Interviewer: The target is a DUF1801 domain-containing protein from Archaea.

Target sequence: MKNAELAVLFFRLKDMLSKYESFLRIVKDEDGYYRLYTPTRRPFMGICVQRKHVGVYVMPMCENEFLVGELSEKQIGKGTLGFTRDDDPFLEKMPSFIERCFQHCIDTNQVPMD

Starting antibody Fv: VH: EVQLVESGGGLMRPGGSLKLSCAASGFTFSKYEMSWVRQTPEKRLEWVAYIDPGGSYKYYADTEKGRFTISRDNAKNTLYLQLSSLKIEDTAMYYCVRFKGIDGGLAYWGQGTSVTVSS VL: DIKMTQSPSSMYASLGERVTFTCKASQDIMGYLSWFQQRPGKSPKTLIYRASNLLDGVPSRFSGSGSGQDYSLTISSLEYEDMGVYFCLQDYLIPMTFGGGTKLELK

A model of the two together, with the target as the first chain:
């Protein structure tokens, strides 16, 4: 983990993804680095601790820019959100954003529902 | 060195069943996704089936829906394709293919095993 | 299903020429495009994955490019051993789908 001071933020974000794990593939699960892929081999979301921030890599945002909604203020790249504080009020918007991204993957057949 | 050796092809009648095998060596089989790809007599390549490293996720081309079953035995380093209710259009060379990894595509191909379905 | 179109179905070129193959997807495939070579009588061999990444052991005269719906494979200087059929594949969405191939013949 590049910056241990960001550990609480990292684990808070990781916890928001835990209910989706049964539908997805965990391809990386280390302290400070967590990556989920769809069952069809596409990136879904990744959480990575950097020197100054926690990056959230979101492939669905690259596919549909309108998914980001109110979180556009946290956007630091086409498919990336950045957080620096574990008390950031925008973190409250992350669960609904994750749900929109998950639904996008269902709608585009990246998460086949049986 | 990655090696994939298919077997189990043959001449079949419509409606028959056949089980193809692929013996893998030269890599840690249980870490890699696998697919079957076939090549028709017209030389078209068609993806047939996919299986993840653990065997939990399996996907099939629409034309084979319900008739084919992909499986793997990680203890024996072997990939399988069960073909059932065979049709003349299933005539093809069947290839066992390993992916490069989760961020890569189809990478290593076997030599193929021939399936001919003829009345 | 995503349709992959390769044109023309065959082409002729001389040794040492620069040769470019094209592949068009029916929708954006986000760079999830592979190229394969099939020499006469042989199994396909992967050249390129993820649009532009050479598989280990593939000669550097091969390169891939493109994005969105439009992709290309280039041989910078054609060699005798490059004869065969070249296929593209999208693995962005299930079902994975191949192009129809382009046959390369020497003049």
């Amino acid at each position: 983990m590049k910056n241990a001071e960001l550990a609480v933020l990292f684990f808070r974000l990781k916890d928001m993804l835990s209910k989706y794990e049964s539908f997805l593939r965990i391809v990386k699960d280390e302290d400070g680095y967590y990556r989920l892929y769809t069952p069809t081999r596409r990136p879904f979301m990744g959480i990575c601790v950097q020197r100054k921030h926690v990056g959230v890599y979101v492939m669905p945002m690259c596919e549909n820019e309108f998914l980001v909604g109110e979180l556009s203020e946290k956007q630091i790249g086409k498919g990336t959100l950045g957080f620096t504080r574990d008390d950031d009020p925008f973190l409250e918007k992350m669960p609904s954003f994750i749900e929109r991204c998950f639904q996008h993957c269902i709608d585009t057949n990246q998460v086949p529902m049986d | 060195e990655v090696q994939l050796v298919e077997s189990g092809g043959g001449l079949m009648r419509p409606g028959g069943s056949l089980k193809l095998s692929c013996a893998a060596s030269g890599f840690t089989f249980s870490k890699y996704e696998m697919s079957w790809v076939r090549q028709t007599p017209e030389k078209r390549l068609e993806w047939v089936a996919y299986i993840d490293p653990g065997g939990s996720y399996k996907y099939y081309a629409d034309t084979e829906k319900g008739r084919f079953t992909i499986s793997r035995d990680n203890a024996k380093n072997t990939l399988y394709l069960q073909l059932s209710s065979l049709k003349i259009e299933d005539t093809a060379m069947y290839y066992c293919v390993r992916f490069k990894g989760i961020d890569g595509g189809l990478a290593y191909w076997g030599q193929g095993t021939s399936v001919t379905v003829s009345s | 299903d995503i349709k992959m179109t390769q044109s023309p179905s065959s082409m002729y070129a001389s040794l040492g020429e620069r040769v470019t193959f094209t592949c068009k997807a029916s929708q954006d495939i986000m760079g999830y495009l592979s190229w394969f070579q099939q020499r006469p009588g042989k199994s396909p061999k992967t050249l390129i994955y993820r649009a532009s990444n050479l598989l280990d052991g593939v000669p550097s005269r091969f390169s891939g490019s493109g994005s969105g719906q439009d992709y290309s494979l280039t041989i910078s200087s054609l060699e005798y051993e490059d004869m065969g059929v070249y296929f593209c594949l999208q693995d962005y969405l299930i079902p994975m789908t191949f192009g129809g191939g382009t046959k390369l013949e020497l003049k």

Designer: Every structure and outcome we discuss comes from prediction, and none from measurement.

Interviewer: Numbering each chain sequentially, I'm curious whether the first round, VL Y32W/D91E, leaves the target bound more firmly than the starting design does.

Designer: No, far less firmly, by prediction. VL Tyr32 originally rests against target Arg42 and Met59, while VL Asp91 forms salt bridges with target Arg41 and Arg42. The variant has no reliable pose. Both substitutions keep the chemistry but add bulk, so space may be tight here.

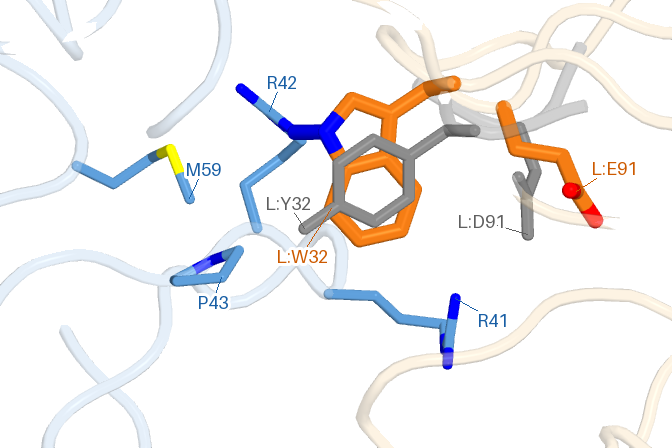
VL Y32W/D91E near target Arg41, Arg42 and Met59, with old side chains gray, new ones orange and target residues blue. Throughout, dashed lines are the polar contacts of just the one model drawn; the text goes by what most predictions agree on, which may be fewer bonds.

Interviewer: Tell me whether binding rises after VH G104E with VL I94S.

Designer: No, predicted binding falls sharply. The VH Gly104 backbone hydrogen-bonds to target Arg41, and VL Ile94 lies against target Thr40. Glutamate may crowd a turn suited to glycine, and serine offers less nonpolar surface, but the new arrangement is too uncertain to tell.

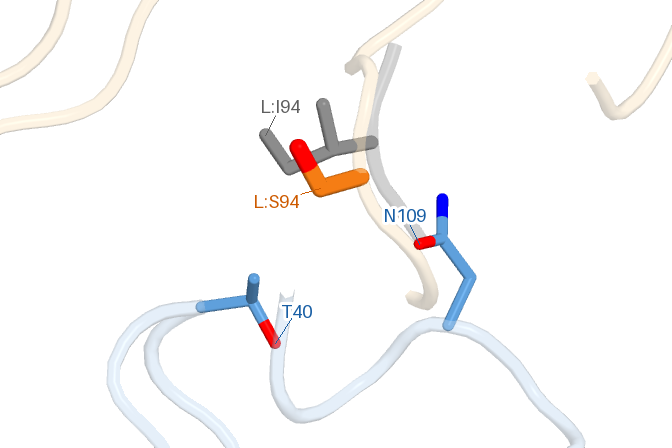
VL I94S beside target Thr40 and Asn109.

Interviewer: Should I expect VH D103L with VL Y32K to boost binding?

Designer: No, expect a steep decline. VH Asp103 pairs with target Arg35 and hydrogen-bonds to target Tyr37, and leucine's side chain can do neither. Lysine replaces a ring beside target Arg42 with a like charge. Repulsion is plausible, though no dependable structure shows it.

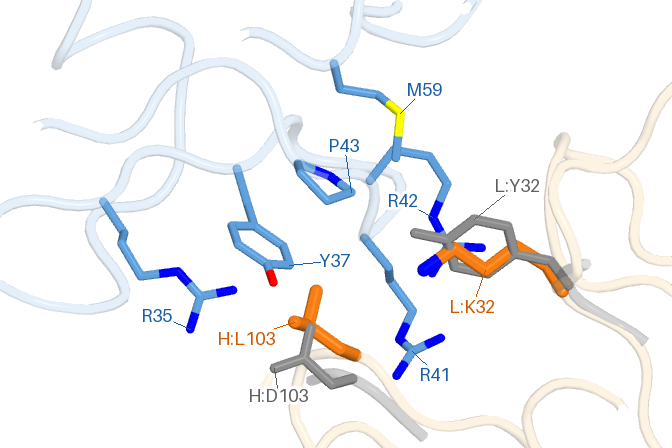
VH D103L and VL Y32K, overlaid on the earlier pose, near target Arg35, Tyr37 and Arg42.

Interviewer: Would VL D91N/Y92L be a step backward for this binder?

Designer: Yes, modelled binding worsens greatly, and the pose becomes uncertain. Asparagine removes the charge that VL Asp91 offers target Arg41 and Arg42. Leucine removes the VL Tyr92 ring that meets target Arg42 and Glu63, and its side chain cannot hydrogen-bond to the latter. Either loss could matter.

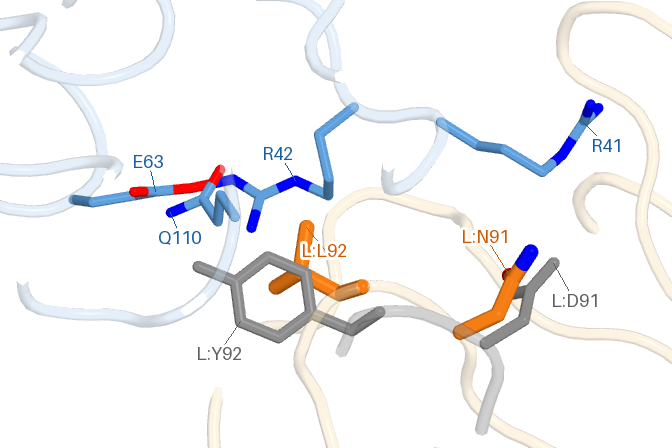
VL D91N/Y92L among target Arg41, Arg42 and Glu63.

Interviewer: I'd appreciate your insight on VH Y50D with VL D91Q. Is the target held more firmly?

Designer: No, the predicted hold is much weaker, with no trustworthy placement. VH Tyr50 hydrogen-bonds to target Arg25 and leans on target Arg41. Aspartate suits their charge but may be too short to reach them, while glutamine cannot make the salt bridges of VL Asp91.

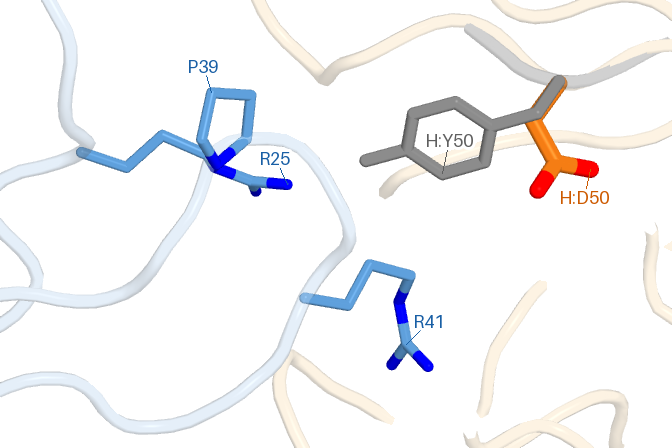
VH Y50D, overlaid on the earlier pose, near target Arg25, Pro39 and Arg41.

Interviewer: Does binding rise after VL Y32M/L93R?

Designer: No, computed binding drops a long way, leaving the new contacts unclear. Methionine takes away the flat VL Tyr32 ring beside target Arg42. VL Leu93 touches target Gln110, and arginine there adds positive charge near an arginine-rich site, which may be unwelcome.

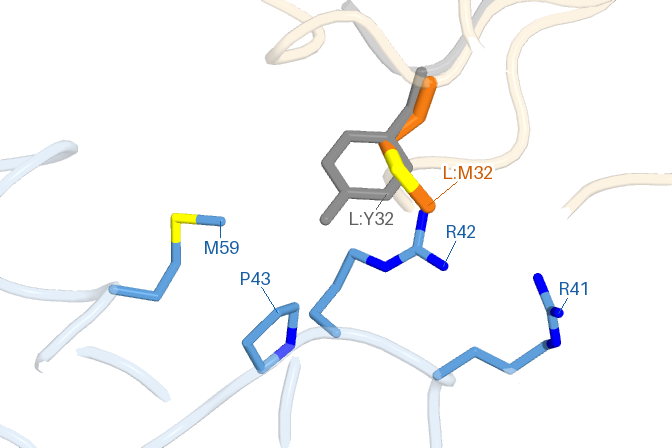
VL Y32M, overlaid on the earlier pose, near target Arg42, Pro43 and Met59.

Interviewer: Is a boost likely from VH I102V/D103E?

Designer: No, expect a large decline. VH Ile102 fits against target Tyr37 and Arg41, while VH Asp103 engages target Arg35 and Tyr37. One side chain loses a carbon, the other gains one, and no convincing pose remains. I infer that this CDR-H3 stretch needs a precise shape.

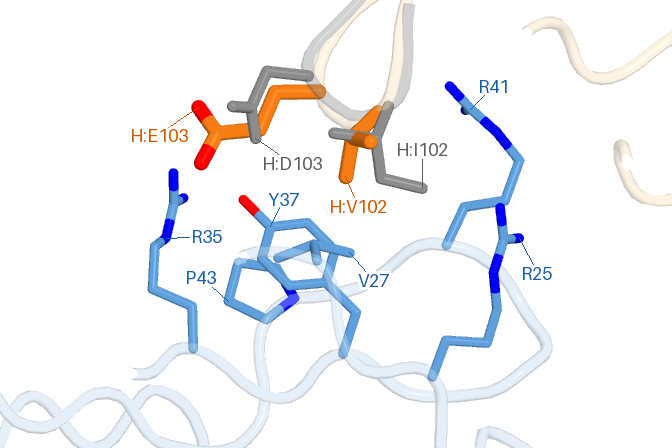
VH I102V/D103E, overlaid on the earlier pose, near target Arg35, Tyr37 and Arg41.

Interviewer: Would VH P53T with VL L93Q set the binder back?

Designer: No, the prediction is more like standing still. VH Pro53 only grazes target Arg25, VL Leu93 meets target Gln110, and neither replacement keeps a consistent contact. Those contacts therefore seem dispensable. The starting sequence remains the best design so far.

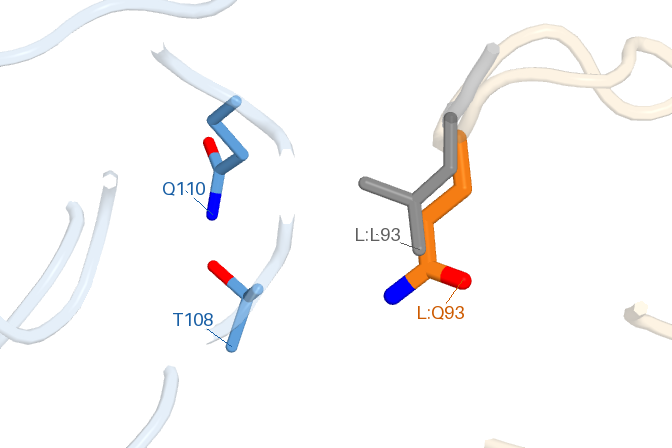
VL L93Q beside target Thr108 and Gln110.

Interviewer: I wonder whether VH E33D with VL M30F leaves the target bound more firmly.

Designer: Yes, more firmly in the prediction, and both substitutions carry forward. VL Met30 hardly reaches target Cys62, whereas phenylalanine lies across target Met59, Cys62 and Glu63. The shorter VH Asp33 keeps the salt bridge to target Arg25 but loses the one to target Arg41.

Nearby, VH Tyr50 trades packing against target Arg41 for a hydrogen bond to the target Pro39 backbone. VH Tyr57 comes off target Arg25, and VH Gly101 loses its bond to target Arg41. The new ring's coverage may outweigh these losses, but neither substitution appears alone.

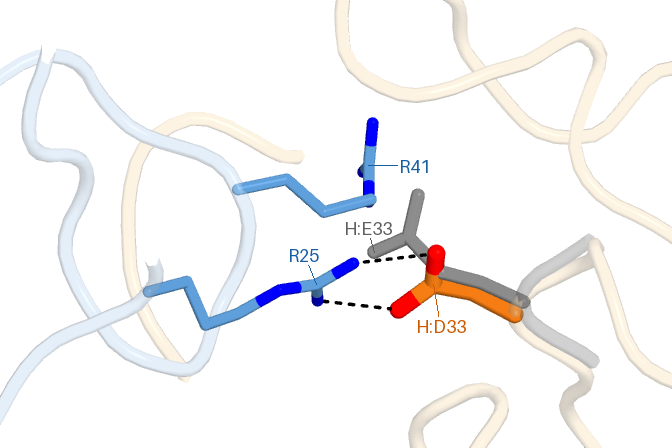
VH E33D beside target Arg25 and Arg41.

Interviewer: From that design, does binding rise after VH I102F/D103S?

Designer: No, predicted binding plunges, and no pose is credible. VH Ile102 now nestles against target Val27, Tyr37 and Arg41, where phenylalanine may be too bulky. Serine drops the charge of VH Asp103 and may fall short of its hydrogen bond to target Tyr37.

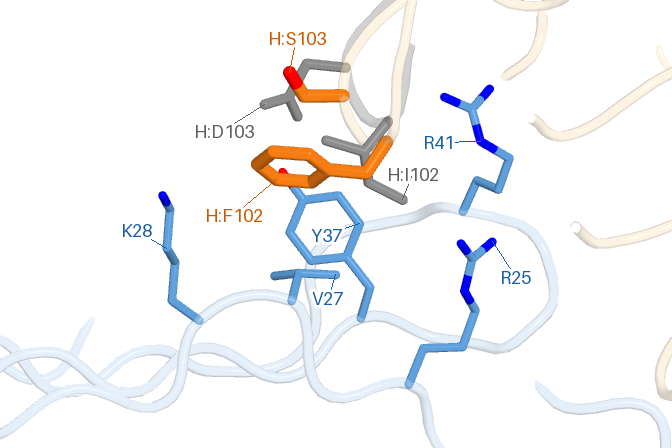
VH I102F/D103S near target Val27, Tyr37 and Arg41.

Interviewer: Should I expect a boost from VH I102R with VL Y32D?

Designer: No, expect a severe decline. Arginine replaces the nonpolar packing of VH Ile102 with a positive charge next to target Arg41. Aspartate might attract target Arg42, but it sacrifices the VL Tyr32 ring resting there. Without a reliable pose, these remain inferences.

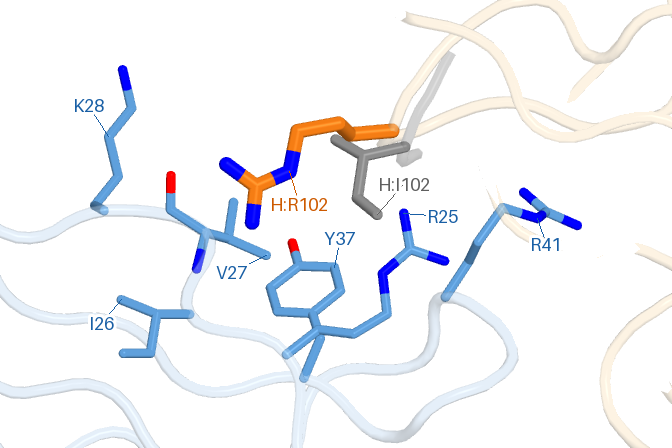
VH I102R, overlaid on the earlier pose, near target Val27, Tyr37 and Arg41.

Interviewer: Would VL Y32F/Y92H be a step backward?

Designer: Yes, modelled binding worsens. VL Phe32 sits against target Pro43, where tyrosine meets target Arg42. VL His92 preserves the backbone bond to target Arg42 and the bonding and packing with target Glu63, and VH Ile102 gains contact with target Arg25. Lost packing on target Arg42 may contribute, but the contacts explain little.

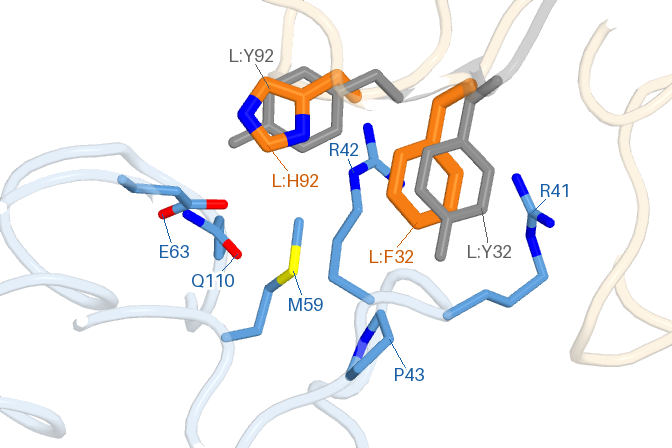
VL Y32F/Y92H near target Arg42, Pro43 and Glu63.

Interviewer: I'm curious whether VH D33W/D52Y grips the target more firmly than the best design so far.

Designer: No, the computed grip is far weaker, and the placement is doubtful. Tryptophan cannot keep the salt bridge from VH Asp33 to target Arg25, a residue that VH Asp52 just brushes. Swapping two small acids for large rings probably costs both charge pairing and room.

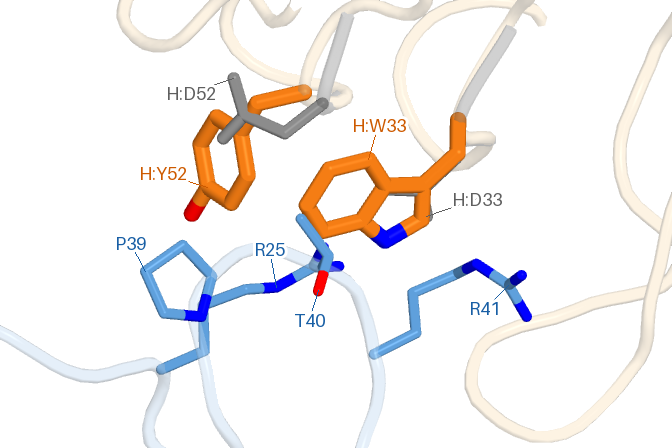
VH D33W/D52Y, overlaid on the earlier pose, near target Arg25 and Arg41.

Interviewer: Tell me whether binding rises after VH F99W/G101N.

Designer: Yes, predicted binding rises, and both substitutions are kept. VH Trp99 lies against target Arg41 as phenylalanine does, with a broader ring that suits arginine's flat, charged end. VH Asn101 makes a backbone hydrogen bond to that arginine, which glycine only skims.

VH Asp33 regains its salt bridge to target Arg41 as VL Asp91 loses its own. VH Tyr50 returns from target Pro39 to Arg41, and VH Tyr57 again meets target Arg25. Together, the substitutions seem to enclose target Arg41 better.

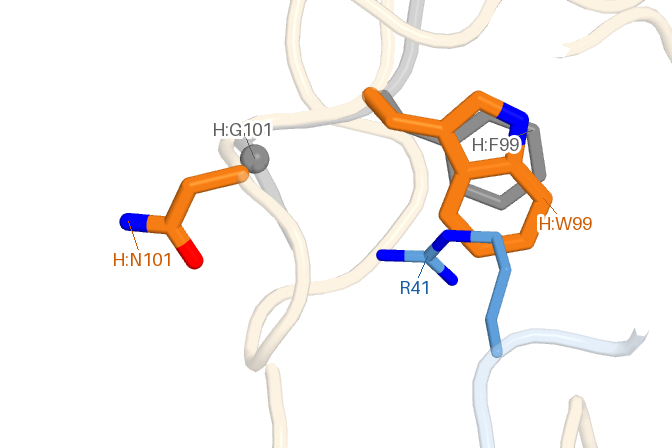
VH F99W/G101N beside target Arg41.

Interviewer: Should VH G104I with VL Y32I boost binding?

Designer: No, expect a large decline, with no settled pose. A branched side chain may distort the VH Gly104 backbone that bonds to target Arg41. The other isoleucine removes the aromatic face that VL Tyr32 presents to target Arg42.

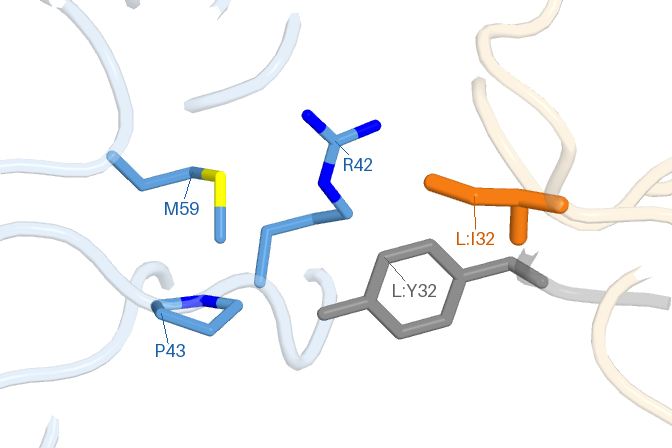
VL Y32I near target Arg42, Pro43 and Met59.

Interviewer: Would VH Y50F/Y57W be a step backward?

Designer: No, it is a predicted step forward and becomes the best design so far. VH Phe50 stays against target Arg41 but gives up the hydrogen bond to target Arg25. VH Trp57 loses tyrosine's bond to the target Leu24 backbone, keeps touching target Arg25 and Pro39, and adds target Phe23. Wider nonpolar contact may more than repay the lost bonds, since water competes for exposed polar groups.

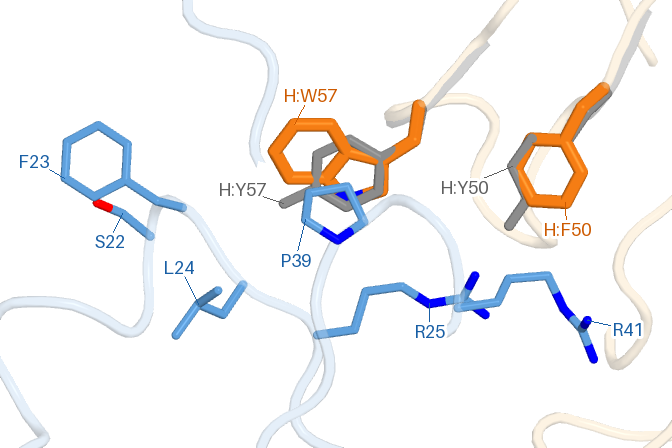
VH Y50F/Y57W near target Phe23, Arg25, Pro39 and Arg41.

Interviewer: I'd value your view on whether VH F50E/W99F holds the target more firmly.

Designer: No, less firmly, as modelled. VH Glu50 replaces ring packing with a salt bridge to target Arg41, VL Asp91 regains its own, and VH Phe99 still touches that arginine. VH Ile102 and Asp103 add contact with target Arg25 and Tyr37, respectively. However, target Arg41 loses its bridge to VH Asp33 and its bonds to the VH Asn101 and Gly104 backbones. New charge pairs apparently cannot replace that network and its aromatic walls.

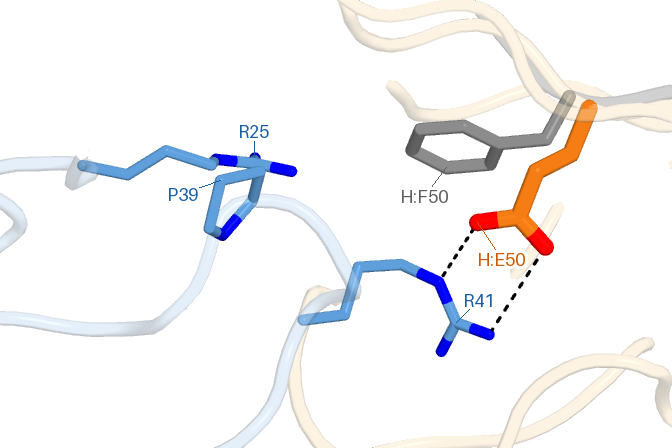
VH F50E near target Arg25, Pro39 and Arg41.

Interviewer: Does binding rise after VH I102L with VL F30M?

Designer: No, predicted binding falls steeply. VH Leu102 keeps isoleucine's contacts with target Val27, Tyr37 and Arg41. VL Met30 merely grazes target Met59 and Cys62, whereas phenylalanine covers target Met59 and Glu63. VL Asp91 gains a salt bridge to target Arg41, and VL Tyr92 a backbone bond to target Arg42, yet these do not compensate. The lost ring is the visible suspect, though leucine's shape may also matter.

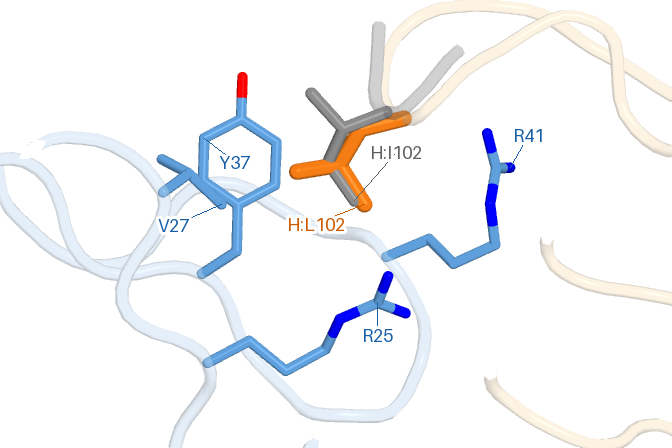
VH I102L near target Val27, Tyr37 and Arg41.

Interviewer: Which design is best overall?

Designer: The one carrying VH E33D/Y50F/Y57W/F99W/G101N and VL M30F. It is predicted to bind far better than the start, with a confidently modelled interface.

Final sequence: VH: EVQLVESGGGLMRPGGSLKLSCAASGFTFSKYDMSWVRQTPEKRLEWVAFIDPGGSWKYYADTEKGRFTISRDNAKNTLYLQLSSLKIEDTAMYYCVRWKNIDGGLAYWGQGTSVTVSS VL: DIKMTQSPSSMYASLGERVTFTCKASQDIFGYLSWFQQRPGKSPKTLIYRASNLLDGVPSRFSGSGSGQDYSLTISSLEYEDMGVYFCLQDYLIPMTFGGGTKLELK

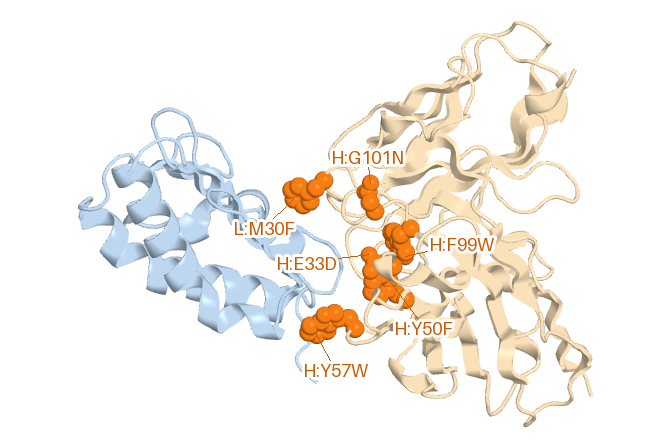
The final complex, with the target pale blue, the binder pale orange and side chains that differ from the start as orange spheres.

Interviewer: What does this target want from a binder?

Designer: The predictions favor surrounding target Arg41 with aromatic rings at VH 50 and 99 and backbone hydrogen bonds from VH 101, 102 and 104. They favor aspartate at VH 33 for target Arg25 and Arg41, and at VL 91 for target Arg42. Further out, they favor broad rings: VH Trp57 against target Phe23 and Pro39, VL Phe30 against target Met59 and Glu63, VL Tyr32 against target Arg42, and VL Tyr92 against target Glu63.

They argue against adding positive charge near the target's arginines, trading rings for acids, or disturbing VH Ile102, Asp103 and Gly104 or VL Tyr32 and Asp91, even conservatively. VH 53 and VL 93 look more tolerant, at least of threonine and glutamine, respectively. Because every round pairs two substitutions, each single-position preference remains an inference.